The target is a bacterial response regulator, or possibly one domain of it: MERQACTRDEKIKQILVVDASLHNSQFLATILALEGYEVTIASCGYTAIAKIEANPPDLVLLDAILPELDGIQVARWIRYNRPNVAVMLMTENNKTATAPYPFGIRGYISKPFNFKTLLAQIESVCQLPTEKLNVGCKQVKG

The starting design is a helical minibinder of 65 residues: SEEERREIARIAAQFEAGYAYVREVAPKRPRRRREAAIESLDELRRRTRVERFKRDAAELMEILA

Computed backbone of the complex, before any changes:
């Protein structure tokens, strides 16, 4: 039984990791880069927004707790300003991560990271409905 | 303290998991990326130890004040 993944044209390539802990963000960036993703890092919500404005990523891995501008506020900004950018929250307490998530957040990633689970969750985001993600996918023939 | 011991153990476990992951996927990834990942983990581990040393020293300075 095969769950249909994103087509190669719609696969997530660029990921922004937003975490105030440089240890966590660099750790994630290392594992994701090994897997072939292009990864950038931001340590606070304002820097994250600036980077998203300059170069919108395919996915933002977003710590719920950030200094100055918290993760939920960043997610709201993304929903309003860059709605094609997918968002997943990173949390230390997965017991509180019950749907529905605000602002179209696609899910959560538990800390400490289980990398097998993390990568599977990212691939699940890749299975966004083509209709929601990109109307052009149905019109492009090659 | 016990809280510090737990923190140290969590950090160590995280690095062990990261190195194990790199080893597990190594045959499937370009050598360049594998080597970069190991180098990045080594650097991050080194930085983590230095930052912890600085914190412990600052804490001791407060006790001695």
């Amino acid at each position: 039984m095969e769950r249909q993944a994103c087509t190669r044209d719609e696969k997530i390539k660029q990921i922004l990791v937003v975490d105030a802990s440089l240890h966590n963000s660099q750790f994630l960036a290392t594992i994701l880069a090994l897997e072939g993703y292009e990864v950038t890092i931001a340590s606070c919500g304002y820097t994250a927004i600036a980077k998203i404005e300059a170069n919108p990523p395919d996915l933002v891995l977003l710590d719920a707790i950030l200094p100055e501008l918290d993760g939920i506020q960043v997610a709201r900004w993304i929903r309003y300003n860059r709605p094609n950018v997918a968002v997943m929250l990173m949390t230390e307490n997965n017991k509180t991560a019950t749907a529905p998530y605000p602002f179209g957040i696609r899910g959560y990633i538990s800390k400490p990271f289980n990398f097998k689970t993390l990568l599977a969750q990212i691939e699940s985001v890749c299975q966004l409905p083509t209709e929601k993600l990109n109307v052009g996918c149905k019109q492009v023939k090659g | 303290s016990e809280e510090e011991r737990r923190e140290i153990a969590r950090i160590a476990a995280q690095f062990e998991a990261g190195y194990a992951y790199v080893r597990e996927v190594a045959p499937k990834r370009p050598r360049r990326r594998r080597e970069a990942a190991i180098e990045s983990l080594d650097e991050l581990r080194r930085r983590t130890r230095v930052e912890r040393f600085k914190r412990d020293a600052a804490e001791l300075m407060e006790i001695l004040a």

The site spans the target's helical stretch from L22 to E35, the loop residues G36, P112 and F113, and the helical residues F115, K116 and L119. The binder faces it mainly with helices 1 and 2. All structures and binding outcomes here are computational predictions; none comes from an assay.

## Round 1: R47K

Problem: Binder R47, in helix 2, only grazes target L22 and Q26. Is the R47K variant predicted to bind more strongly than the starting design, or more weakly?

Solution: Neither; it is predicted to bind equivalently. Lysine keeps the positive charge and still brushes target Q26, so little changes. The starting design remains the current lead.

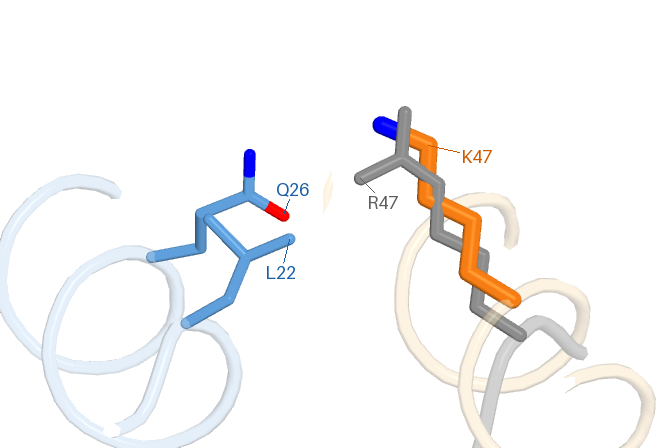
R47K beside target L22 and Q26, with the old side chain gray, the new one orange and target residues blue. Here and below, any dashes link polar atoms that lie close in one sampled model; only those that persist from model to model count as bonds in the text.

## Round 2: F15P

Problem: Binder F15, in helix 1, rests against target H23 and F27. Would F15P improve predicted binding?

Solution: No, it is a setback, and no reliable pose emerges. Proline removes the aromatic ring and lacks the backbone NH a helix needs, so both packing and fold may suffer.

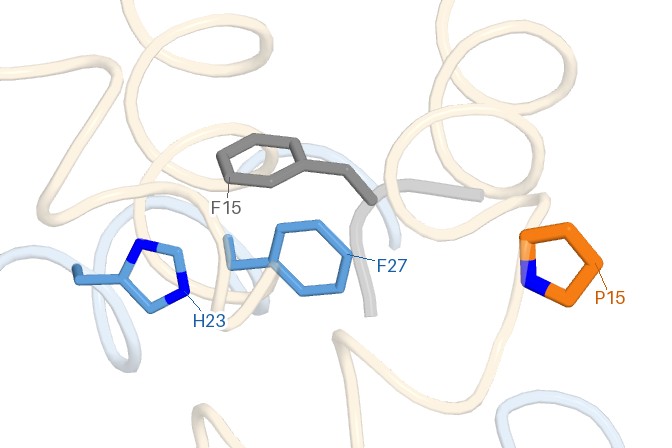
F15P, laid onto the earlier pose, with target H23 and F27.

## Round 3: L44M

Problem: Binder L44, in helix 2, sits against target Q26 and F27. Does L44M make the modelled binder less effective?

Solution: Yes, it is predicted to be less effective, and its placement becomes uncertain. Methionine is also hydrophobic, but its flexible, unbranched chain may fit less snugly than leucine.

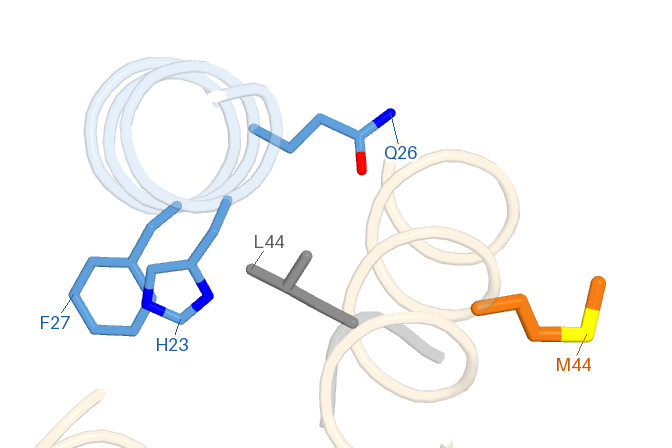
L44M, overlaid on the earlier pose, with target H23, Q26 and F27.

## Round 4: R34N

Problem: Binder R34, in helix 2, has only glancing contact with target L34. Would one expect R34N to bind less well than the current lead?

Solution: Yes, weaker binding is predicted, with no dependable pose. So faint a contact does not explain the loss; asparagine's poor helix propensity might.

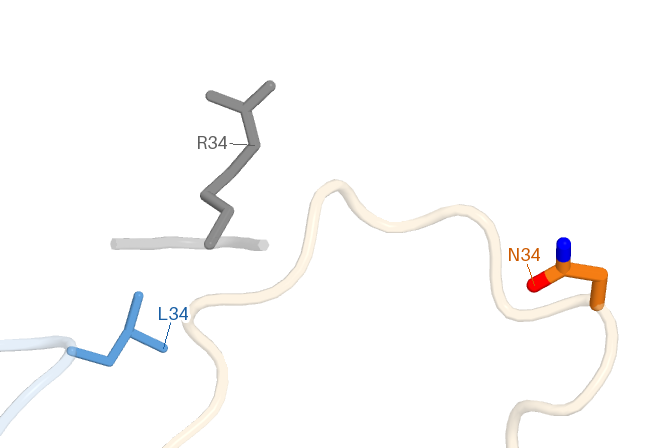
R34N, superimposed on the earlier pose, near target L34.

## Round 5: L44K

Problem: L44K again replaces the binder leucine lying against target Q26 and F27. Does it weaken or strengthen the predicted grip?

Solution: It weakens the predicted grip, and the binder finds no convincing placement. Lysine brings a charge toward an aromatic surface and, like methionine, probably misses leucine's compact fit.

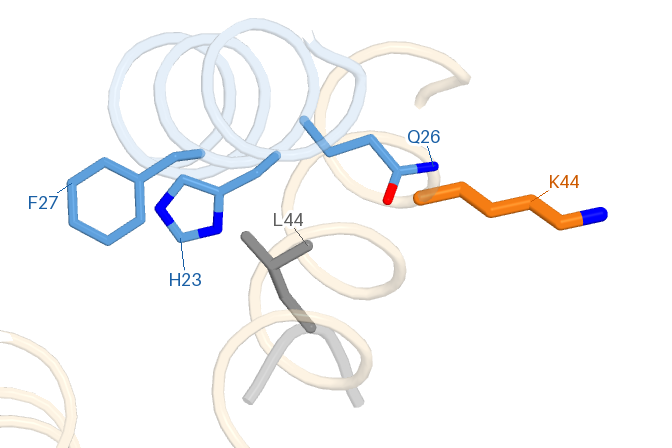
L44K, laid onto the earlier pose, with target H23, Q26 and F27.

## Round 6: G18S

Problem: Binder G18, in helix 1, hardly reaches target F27, I31 and F115. Is the G18S variant a stronger or weaker binder in the prediction?

Solution: It is predicted to be a far stronger one, and it becomes the current lead. Serine packs against target F115, binder Q14 gains a hydrogen bond to the backbone of target F113, and binder Y21 meets target K116. A side chain here likely fills a gap and steadies the helix better than glycine.

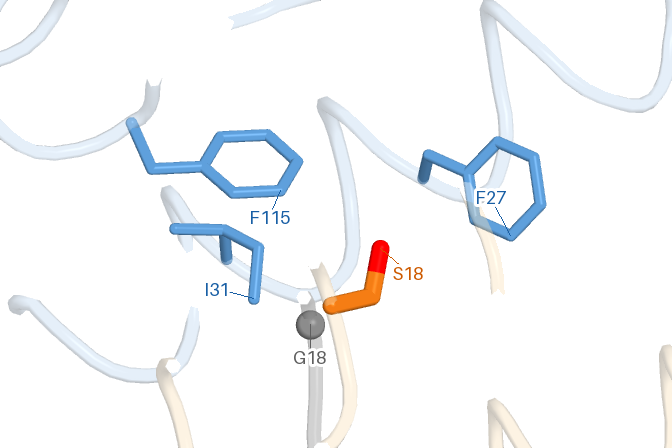
G18S facing target F27, I31 and F115.

## Round 7: L44F

Problem: Binder L44 now contacts target H23, Q26 and F27. Would swapping the current lead for its L44F variant improve computed binding?

Solution: No, it is a large setback, with no trustworthy pose. The rigid ring may be too bulky. Together with the methionine and lysine results, this suggests that leucine's shape matters beyond its hydrophobicity.

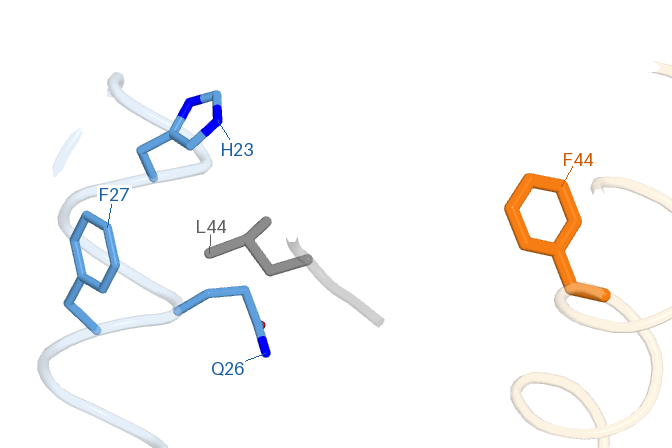
L44F, overlaid on the earlier pose, with target H23, Q26 and F27.

## Round 8: S18N

Problem: Binder S18 lies against target F115. Does S18N render the binder less effective in the model?

Solution: Yes, it is modelled as less effective. Asparagine reaches target F27 and I31 as well as F115, but binder Q14 loses its hold on target F113, and binder Y21 leaves target K116. A polar amide probably sits poorly among these nonpolar side chains, despite touching more of them.

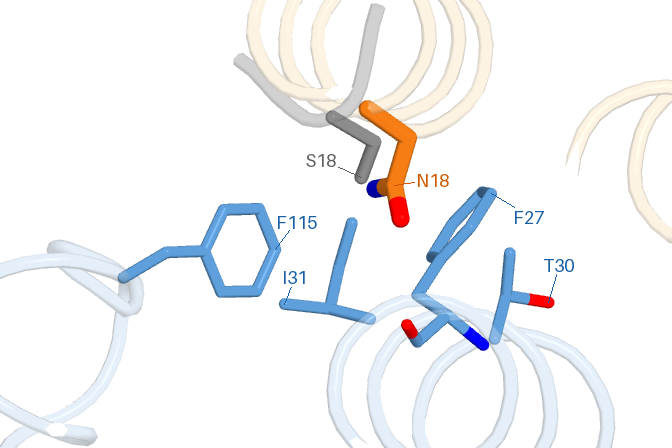
S18N amid target F27, T30, I31 and F115.

## Round 9: V25A

Problem: Binder V25, in helix 1, leans on target L34. Would the V25A variant be expected to bind less well than the current lead?

Solution: Yes, much weaker binding is predicted. Alanine makes no lasting target contact, the pose shifts, and binder R33 loses its hydrogen bond and binder A37 its packing with target L34. In this design, valine may help seat the binder around that leucine.

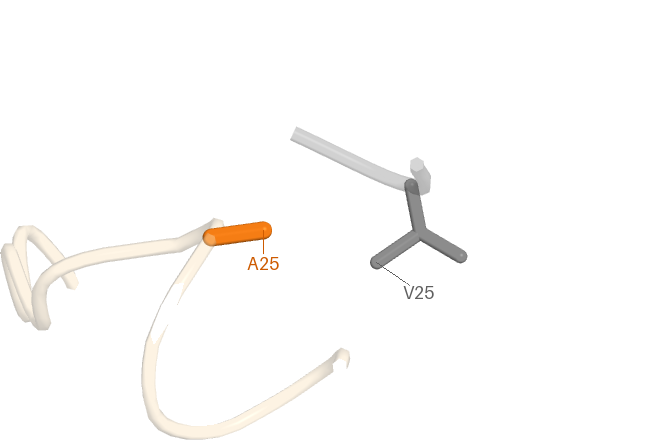
V25A, with the old binder laid onto the new pose and no target residue close enough to draw.

## Round 10: R29T

Problem: Binder R29, in the loop between helices 1 and 2, contacts target L34 and forms a salt bridge with target E35. Does R29T loosen or tighten the predicted grip?

Solution: It tightens the predicted grip, and the variant becomes the current lead. Threonine keeps the L34 contact without the salt bridge. Binder I11, A37 and S40 gain packing on target F27, T30 and A29, respectively. Meanwhile binder F15 leaves target H23, binder V22 leaves target L34, and binder R33 loses its hydrogen bond to the L34 backbone. The shorter side chain may let the helices settle into a better overall fit.

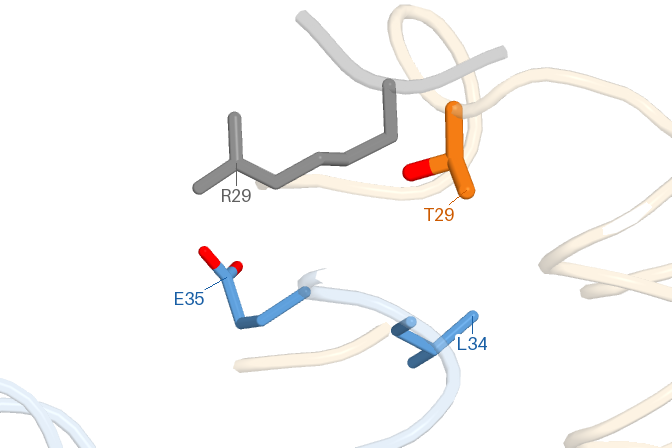
R29T next to target L34 and E35.

## Round 11: R33Q

Problem: Binder R33, in helix 2, lies along target L34, E35 and G36. Which better describes the R33Q variant, stronger or weaker predicted binding?

Solution: Neither; it is computed to be equivalent and is not carried forward. Glutamine keeps the packing on target L34 and G36 and trades the E35 contact for a hydrogen bond to the L34 backbone. The positive charge seems dispensable.

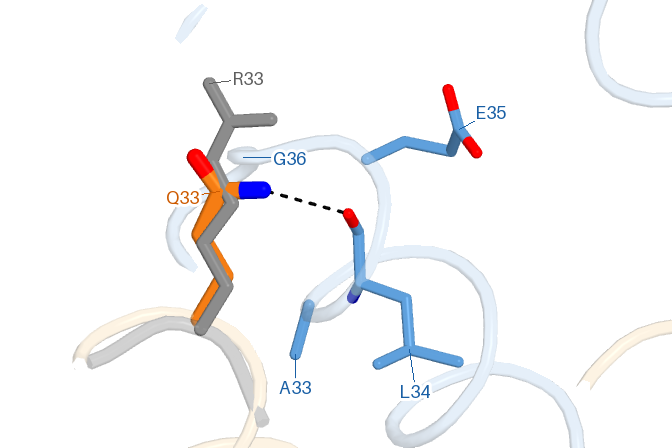
R33Q with target A33, L34, E35 and G36.

## Round 12: Y21A

Problem: Binder Y21, in helix 1, nestles against target I31, F115 and L119 and hydrogen-bonds to target E35. Would Y21A improve on the current lead's predicted binding?

Solution: No, it is a large setback, and the pose becomes unreliable. Tyrosine likely anchors this region, its ring covering the hydrophobic patch while its hydroxyl reaches the carboxylate. Alanine can do neither.

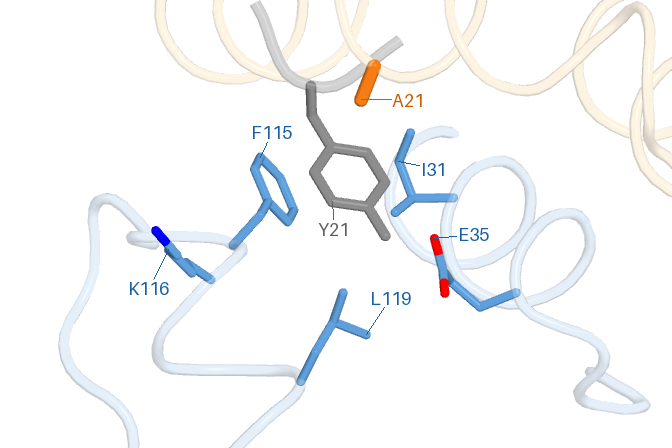
Y21A with target I31, E35, F115, K116 and L119.

## Round 13: S18L

Problem: In the current lead, binder S18 only skims target F27 and F115. Does S18L reduce the binder's predicted effectiveness?

Solution: No, it raises it, and this variant becomes the current lead. Leucine packs against both target rings. It is close to asparagine in size but nonpolar and comfortable in a helix, which probably explains their different results.

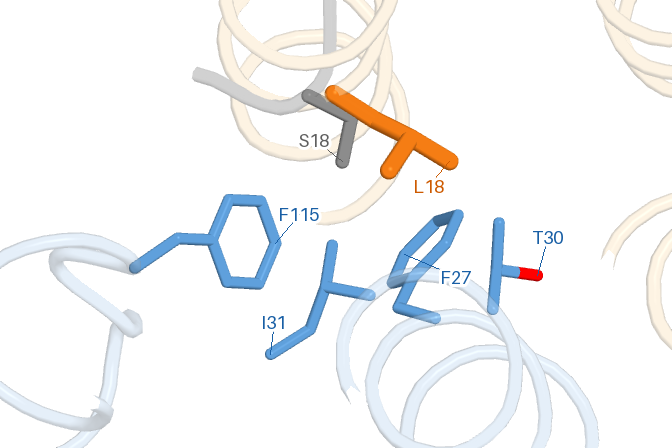
S18L amid target F27, T30, I31 and F115.

## Round 14: I11T

Problem: Binder I11, in helix 1, touches target H23 and F27. Would one expect I11T to bind less well?

Solution: No, comparable binding is expected, so the current lead stays. Threonine, also branched near the backbone, preserves those contacts. Binder R10 gains a salt bridge to target E92 and binder F53 meets target H23, without clear net benefit.

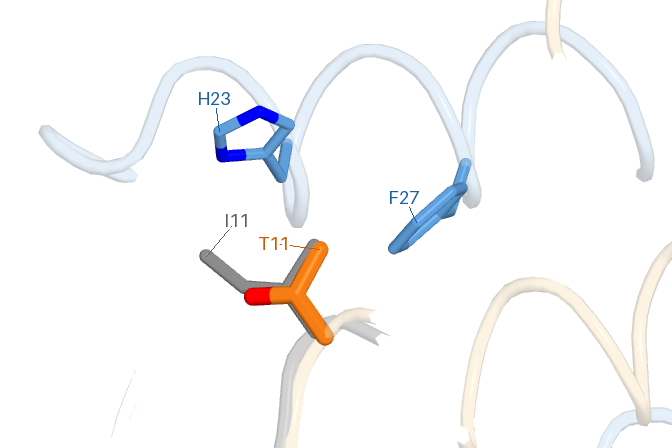
I11T against target H23 and F27.

## Round 15: V25S

Problem: Binder V25 now makes only faint contact with target L34 and E35. Does V25S weaken or strengthen the modelled grip?

Solution: Neither; the modelled grip is essentially unchanged, and valine stays. Serine makes no persistent target contact. Alanine was costly when valine packed against target L34, so the position may matter less in this later design, though the two replacements are never compared in the same background.

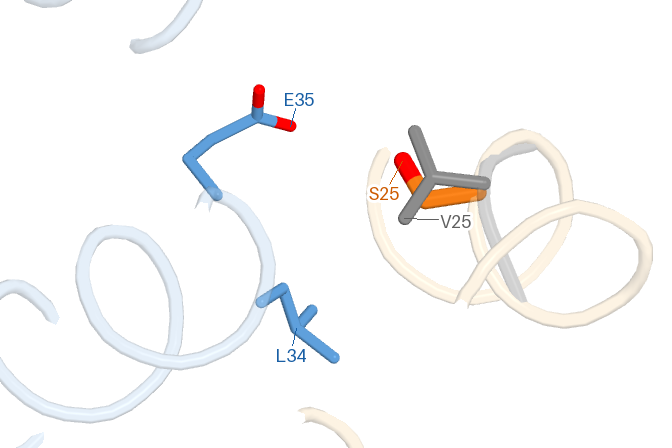
V25S near target L34 and E35.

## Round 16: L41F

Problem: Binder L41, in helix 2, rests on target T30. Is the L41F variant predicted to be a stronger binder or a weaker one?

Solution: It is predicted to be a weaker one. Phenylalanine still contacts target T30, while binder S40 moves from target A29 to T30. The larger ring may nudge the helix, but the contacts offer no clear explanation.

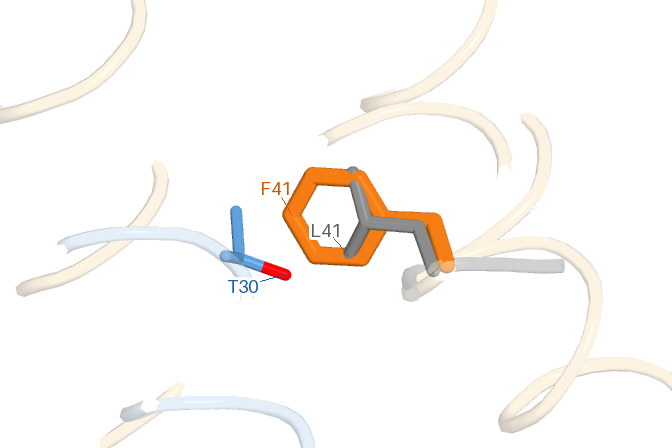
L41F beside target T30.

## Round 17: A17R

Problem: Binder A17, in helix 1, sits against target F115. Would adopting A17R improve predicted binding?

Solution: No, it is a lateral change, and alanine stays. Arginine keeps the F115 contact and hydrogen-bonds to the backbone of target F113, while binder Q14 exchanges target P112 for F115. Gains and losses may cancel.

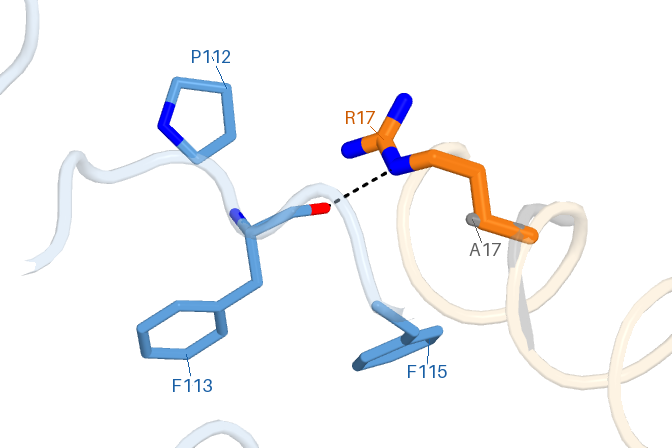
A17R with target P112, F113 and F115.

## What the predictions favor

The best design comes from round 13. It differs from the start by G18L/R29T and is predicted to bind far better, with a confidently modelled interface: SEEERREIARIAAQFEALYAYVREVAPKTPRRRREAAIESLDELRRRTRVERFKRDAAELMEILA

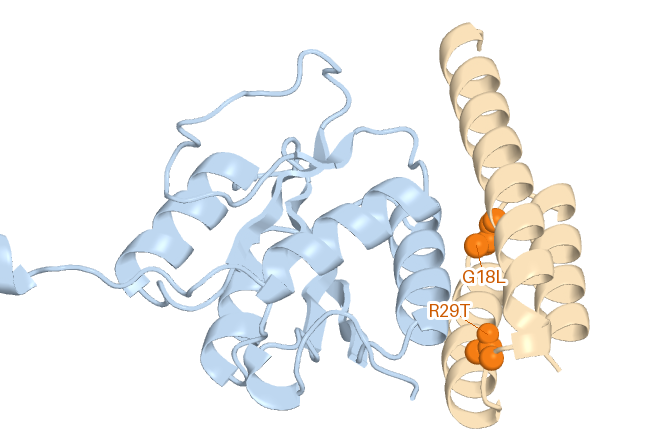
The whole final complex, with the target pale blue, the binder pale orange and side chains that differ from the start as orange spheres.

The predictions favor covering the target's hydrophobic surface with well-fitted side chains. On binder helix 1, that means tyrosine at 21 against target I31, L34 and L119, with a hydrogen bond to E35, and leucine at 18 against target F27 and F115. Binder F15 also packs on target F27, and Q14 bonds to the backbone of target F113. On helix 2, leucine is preferred at 44, against target L22, H23, Q26 and F27, and at 41, against target T30. In the loop, threonine at 29 beside target L34 does better than a salt-bridging arginine.

Binder positions 11, 17, 33 and 47 tolerate the replacements tried, and added polar contacts bring no clear gain. The predictions argue against proline at 15, glycine or asparagine at 18, alanine at 21, asparagine at 34, phenylalanine at 41, and methionine, lysine or phenylalanine at 44. Shrinking binder V25 looks risky wherever it packs against target L34.